The target is a DUF5615 family PIN-like protein from Halorutilus salinus, possibly a single domain of it: MGFVADEHVPSAVINALRSKGYNVLHAPEVYAQGDDDPELLQNCAKDGRVLLTNDRDFVRLADEKEHSGVIIYTDQKRPPREVLRAVIRIDDAYSGNLKNRTVWLGGWV

The starting design is a 93-residue helical minibinder: SEEKFRKLVVKLLKVILEAKKKGKNPHDAFNEAMKKDEELQDMAPVVEDLGDFAMATEEEIEQVIKEAKKAKDLEKYLKKEFKKEKEKFKKNQ

Folding the sequences together gives this model.
């Protein structure tokens, strides 16, 4: 399961995921600056990657468009270990496939 | 208000319970309920952890619904229950 972390995801979370072997791209490093939310979701879908974000605007967008998965985590103060554990559990529960699913991280910590 | 919060919490727990009773994926039912209700989304920092109950037994969920309906401080009660569910997963990791 590959990820795109949006611009607001803490580097500690990205590093924790990478240290466990997940392929995580940071959106400002790989996509055009100034892309709006629909463009970000579309880019993630084209790359077959799950979007990791705290922005609930993606809930509406994910209902309107096909995508490779969106994980919403609203509590940015969660320890990176807790976020990693939840991601591992989500990955296992869906067998690495979140196509057209929006998943709320808090239910997996 | 406390009564609106209680109503939303009970709604979410019932969504999970009914999915489990019908042999449907309770995680998907929780996700769909959150997606359809902007008030739940506004309260996501408080209620998103209710998704943990997707992995609980029907009996456990029924008991939590019963207690949630009568808890004087619902948020405090729920934080205790989340802690219990999180401890189960720490032991399995």

The site centers on target residues R101 to V109, which run from a strand into a short helical segment. Around them lie R56, V59, D63, R89 and Y94 in helices and T74 and R78 in loops. The binder faces this surface with helices 2, 3 and 5. All structures and binding outcomes here are computed, and none is measured experimentally. Each round alters the working design, the best one so far, and is compared with it.

The first round swaps A to M at position 44, which is predicted to impair binding. In binder helix 3, A44 only grazes target T74 and W104, and the variant has no reliable bound arrangement. The gap may be too small for methionine, so alanine stays.

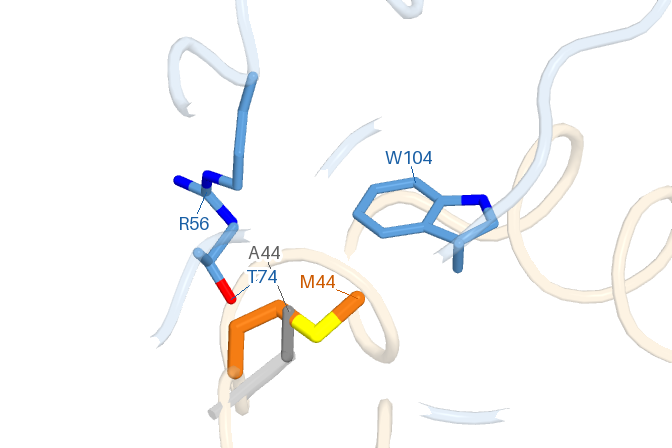
A to M at position 44 near target R56, T74 and W104, with the old side chain gray, the new one orange and target residues blue. Here and below, any dashes link polar atoms that lie close in one sampled model; only those that persist from model to model count as bonds in the text.

With E to S at position 48, predicted affinity falls sharply. From helix 3, E48 hydrogen-bonds to target T74 and the backbone of G106, and rests against W104 and G106. The serine variant cannot be placed with confidence. Serine is probably too short to reach these partners, and the swap is dropped.

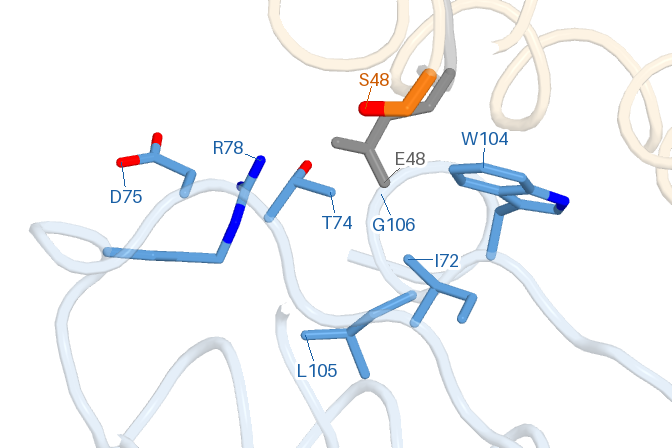
E to S at position 48, with target T74, W104, L105 and G106.

Computationally, the binder carrying D to Q at position 28 binds far less favorably than the working design. In helix 2, D28 forms a hydrogen bond with target Y94 and a salt bridge with R101. Glutamine is longer and uncharged, so it cannot keep the salt bridge, which may be why no dependable complex emerges. Aspartate is retained.

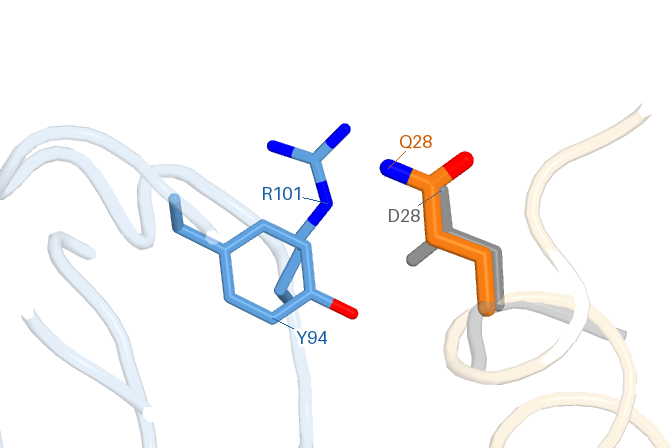
D to Q at position 28, overlaid on the earlier design's pose, with target Y94 and R101.

A swap of N to V at position 31 probably makes binding much looser. N31, in helix 2, hydrogen-bonds to the backbone of target T102 in the strand. A valine side chain has no polar group to offer that backbone, a likely reason the variant finds no clear pose. It is not kept.

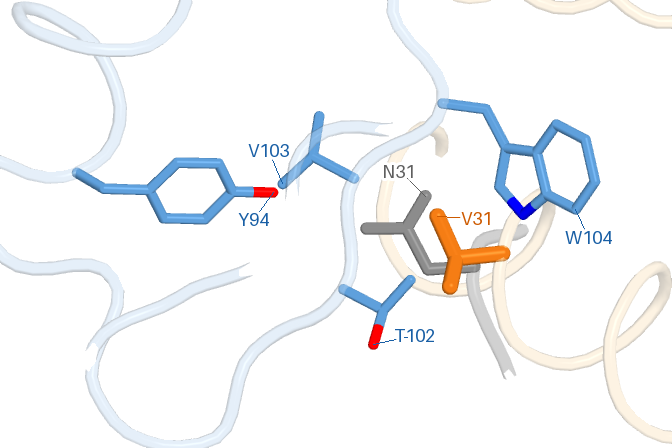
N to V at position 31, with target T102, V103 and W104.

Changing G to A at position 51 gives what is predicted to be a much worse binder. G51 of helix 3 lightly brushes target G107, and with alanine the placement of the binder becomes uncertain. Facing glycines let two backbones approach closely, so even a methyl group may hold them apart. Glycine stays.

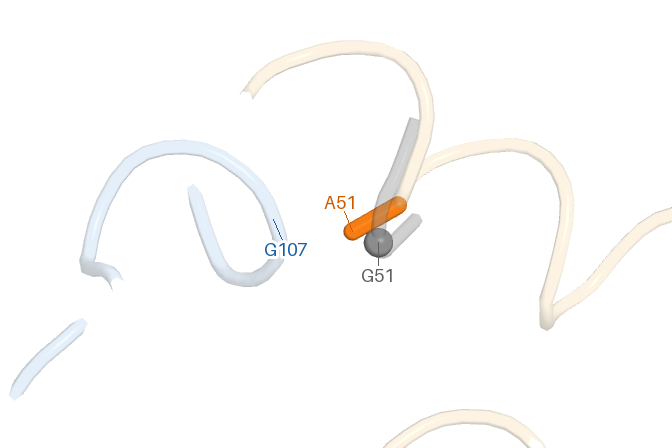
G to A at position 51, opposite target G107.

When introduced into helix 3, Q to E at position 41 is predicted to weaken binding. Q41 hydrogen-bonds to target R56 through its backbone, which glutamate could also do, and an acid near arginine might seem favorable. Yet the variant yields no trustworthy pose. The contacts do not explain the result, and Q41 remains.

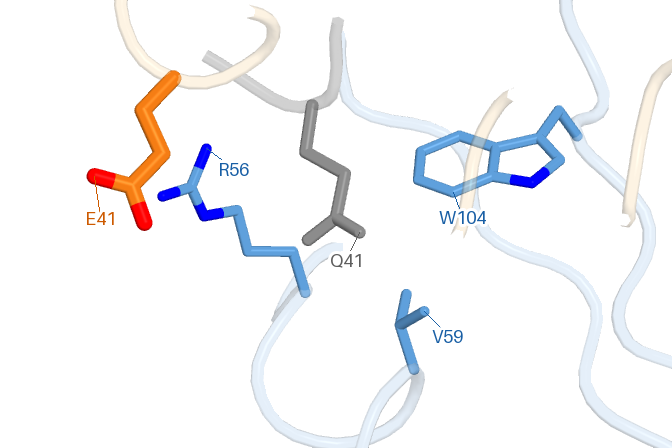
Q to E at position 41, overlaid on the earlier design's pose, with target R56, V59 and W104.

After a swap of Y to F at position 77, predicted affinity is maintained. Neither residue at this helix 5 position makes steady contact with the target, so the hydroxyl group appears dispensable. With nothing gained, the working design is unchanged.

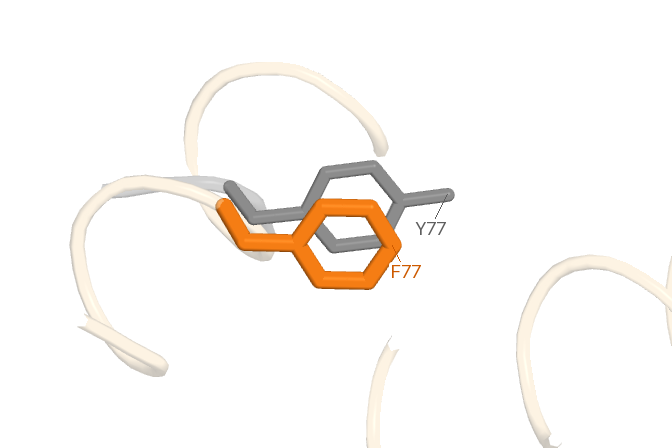
Y to F at position 77, with no target residue near enough to be drawn.

In the computed comparison, the binder with N to Q at position 31 fares far worse. Glutamine keeps the amide that N31 presents to the target T102 backbone but extends it by a methylene, and no convincing complex results. Taken with the valine result, this suggests that the position needs both polarity and a short reach. The swap is discarded.

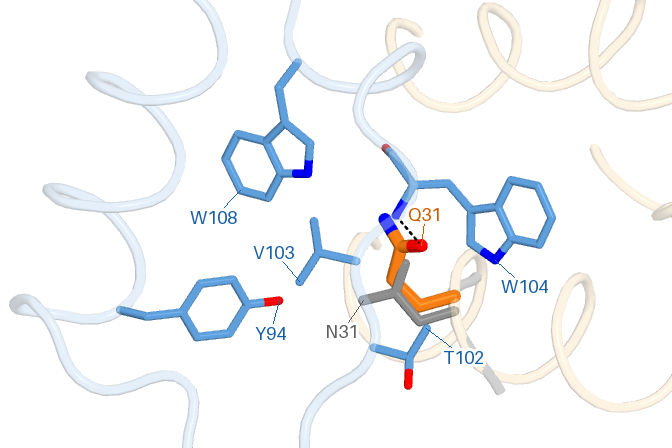
N to Q at position 31, with target T102, V103, W104 and W108.

The next round pairs N to D at position 31 with K to R at position 90, and binding is probably tighter. In place of the hydrogen bond to target T102, D31 bonds to the backbone of W104 and lies against V103 and W104. Aspartate keeps the size of asparagine, and its carboxylate is well suited to accepting a bond from a backbone NH.

In helix 5, K90 only skims target R85, whereas R90 brings a like charge close to it. Binder D52 also loses a backbone hydrogen bond with target G107. The contacts at position 31 look more helpful, but neither swap is tested alone, so the gain belongs to the pair. Both enter the working design.

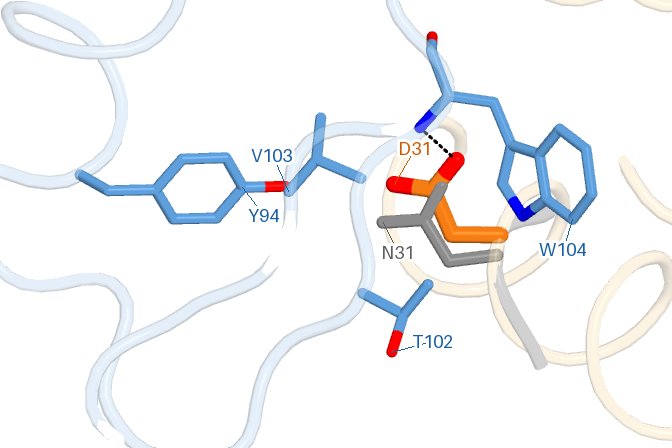
N to D at position 31, with target T102, V103 and W104.

Swapping P to E at position 45 yields a better binder by prediction. P45 hardly reaches target T74, while E45 packs against it. Binder A44 now does so too, although Q41 loses its packing against target R56. Removing a proline may let helix 3 settle against the target loop, and added acid may suit this arginine-rich site. E45 is carried forward.

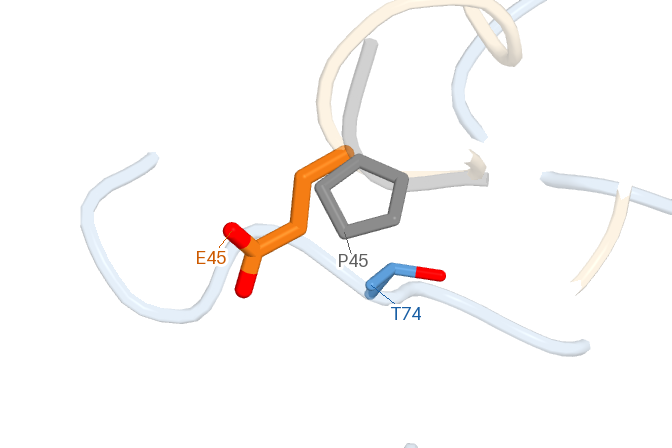
P to E at position 45, beside target T74.

Introducing F to Y at position 30 is predicted to impair binding severely. F30, in helix 2, makes only glancing contact with target W104, and Y30 packs against it. However, binder E48 loses its packing on W104 and a hydrogen bond to the target L105 backbone, while binder D52 comes away from target G107. The added hydroxyl seems to disturb more valuable contacts nearby, so phenylalanine stays.

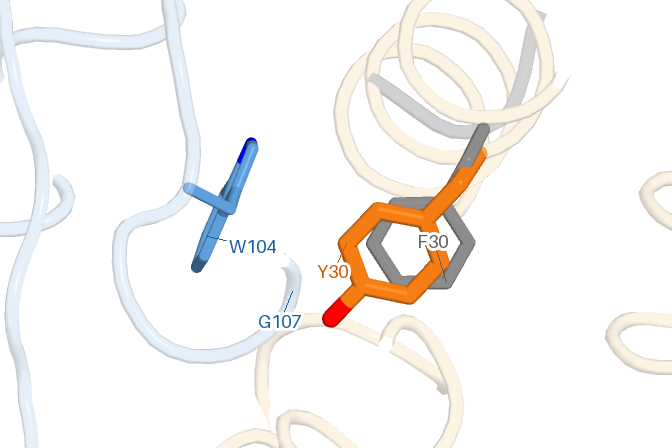
F to Y at position 30, with target W104 and G107.

For the variant with F to S at position 53, predicted affinity drops steeply. Neither side chain has a lasting contact with the target. Binder M55 and F89 gain packing on target R89 and R85, respectively, while binder A44 and D52 lose theirs on target T74 and G107. These scattered shifts suggest that F53 supports the binder's own fold and the position of helix 3. It is retained.

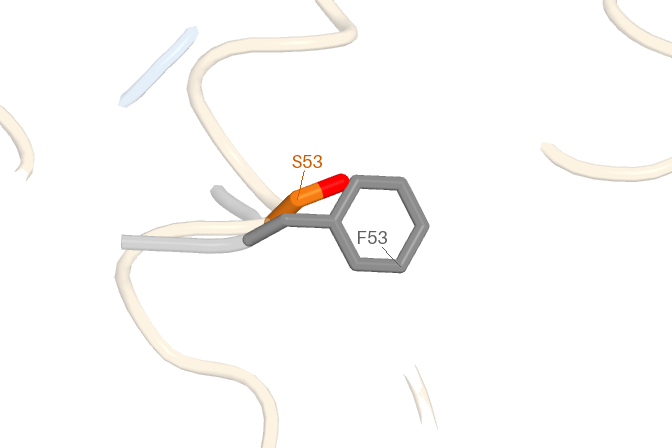
F to S at position 53, with no target residue within drawing range.

Computationally, the binder carrying D to W at position 52 binds comparably to the working design. D52, in helix 3, rests on target G107. Tryptophan spreads across target R89, G107, W108 and V109 and hydrogen-bonds to the V109 backbone. The broader contact brings no predicted benefit, for reasons the contacts do not reveal, and it is not adopted.

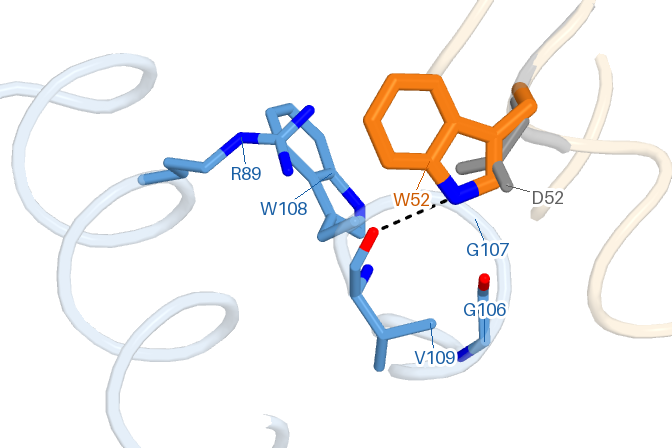
D to W at position 52, with target R89, G107, W108 and V109.

With H to F at position 27, binding is probably far looser. H27 in helix 2 packs against target W108, and the phenylalanine variant has no well-defined bound position. An aromatic ring alone is evidently not enough in this model, and the smaller size or polar nitrogens of histidine may matter. H27 stays.

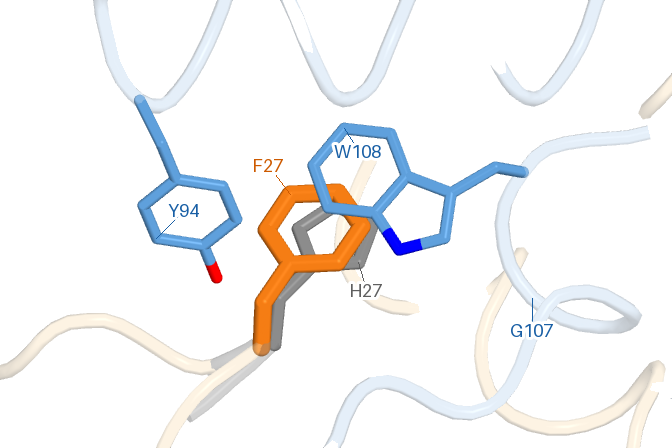
H to F at position 27, overlaid on the earlier design's pose, with target Y94, G107 and W108.

A swap of K to F at position 35 is expected to make a much poorer binder. From helix 2, K35 lies along target V59 and D63 and forms a salt bridge with D63. Phenylalanine puts a rigid, uncharged ring beside that acid, which may explain why the complex is no longer confidently modelled. Lysine is kept.

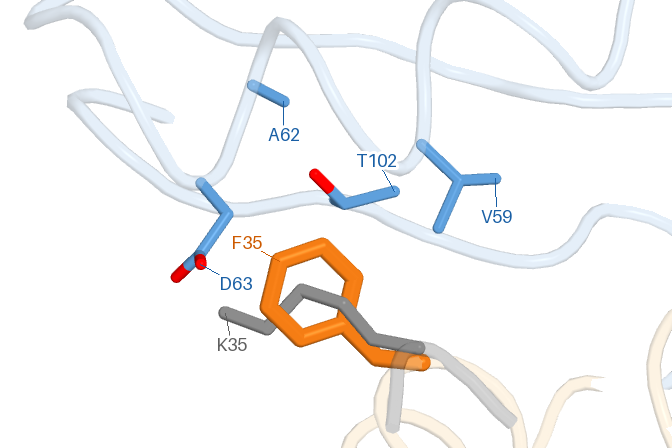
K to F at position 35, with target V59, A62 and D63.

When introduced into this binder, D to I at position 52 is predicted to improve binding. Where D52 packs on target G107, I52 only lightly meets G106, G107 and V109. Binder H27 gains a hydrogen bond to the G107 backbone, while binder E48 loses its backbone bond to the same residue. Since tryptophan also removes the charge without a gain, the compact nonpolar shape of isoleucine may be what suits this patch. I52 joins the working design.

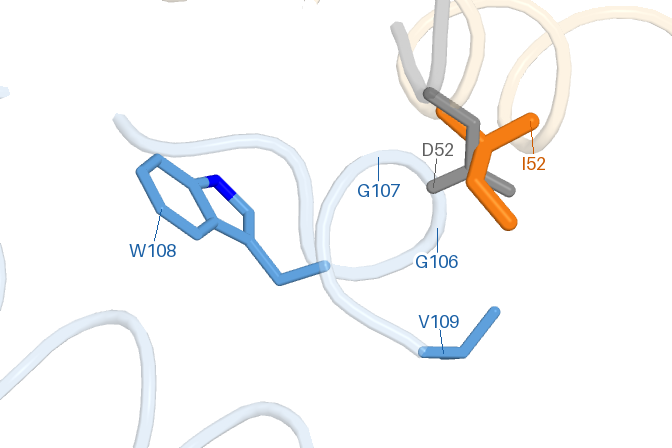
D to I at position 52, with target G106, G107, W108 and V109.

Predicted affinity holds steady with D to N at position 49. This helix 3 residue trades a salt bridge with target R78 for a hydrogen bond to it. Binder F82 gains packing on target V109 and binder K86 no longer sits near the like charge of R78, but binder H27 loses its bond to target G107. The changes may offset one another, and D49 remains.

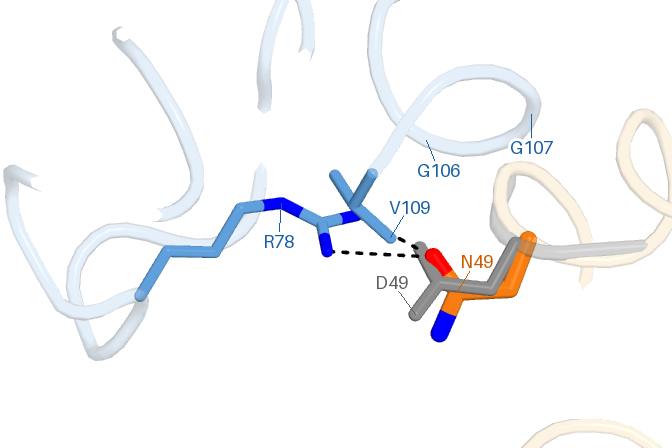
D to N at position 49, with target R78, G107 and V109.

In the model, the binder carrying M to D at position 55 binds more favorably than the working design. By this stage M55, in helix 3, makes only marginal contact with target G107, whereas D55 forms a salt bridge with target R89. Binder R90 also ceases to crowd target R85, though binder H27 loses its bond to G107. Better charge pairing probably outweighs that loss, and D55 is carried forward.

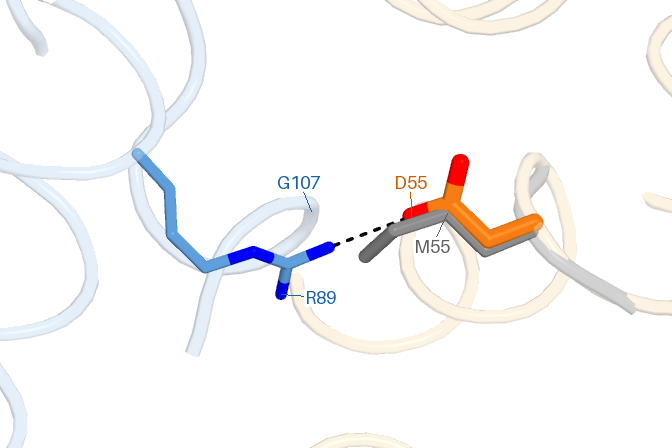
M to D at position 55, with target R89 and G107.

Repeating F to S at position 53, now alongside I52 and D55, probably loosens binding greatly. F53 has no stable target contact, and S53 just grazes target G107 and V109. Binder A44 gains packing on target W104, and binder R90 presses against the like-charged target R85. The similar outcome in both backgrounds supports a structural role for F53, which stays.

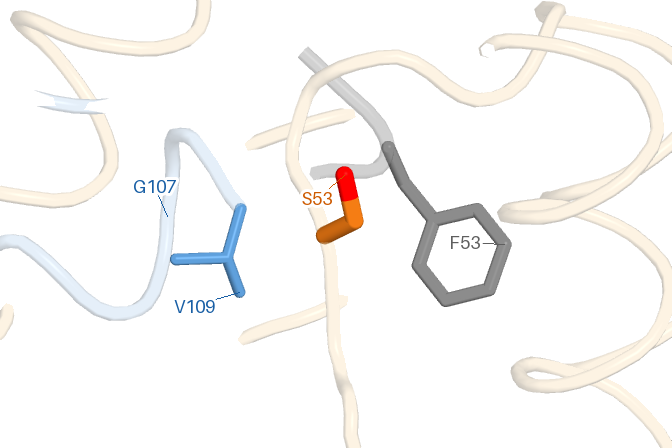
F to S at position 53, with target G107 and V109.

The best design overall carries N to D at position 31, P to E at 45, D to I at 52, M to D at 55 and K to R at 90. It has a confidently modelled interface and is predicted to bind far better than the start: SEEKFRKLVVKLLKVILEAKKKGKNPHDAFDEAMKKDEELQDMAEVVEDLGIFADATEEEIEQVIKEAKKAKDLEKYLKKEFKKEKEKFRKNQ

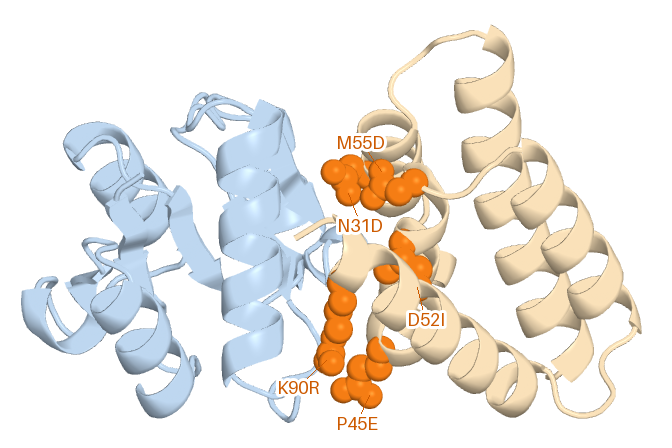
The final complex, with the target pale blue, the binder pale orange and the side chains that differ from the start as orange spheres.

The predictions favor a binder that fits closely along the target's R101 to V109 segment. On helix 2, this means histidine at position 27 against target W108, aspartate at 28 for target Y94 and R101, and lysine at 35 for target V59 and D63. Position 31 calls for a short polar side chain that can bond to the strand backbone, with aspartate tested only together with binder R90. On helix 3, the favored residues are glutamate at 48 to reach target T74 and the L105 and G106 backbone, glutamate at 45 against T74, and isoleucine at 52 beside target V109.

Around this center, binder D42, D49 and D55 pair with target R56, R78 and R89. Acid is not uniformly favored, however, since asparagine serves about as well at 49 and glutamate at 41 is predicted to bind worse than glutamine. Binder K86 and R90 end up near the like charges of target R78 and R81, although K86 also pairs with target E82.

The predictions argue against adding bulk at binder F30, A44 or G51, removing the charge of D28 or K35, shortening E48, or replacing F53 with serine. They favor a precise fit and a well-supported helix 3 over simply enlarging the contact surface.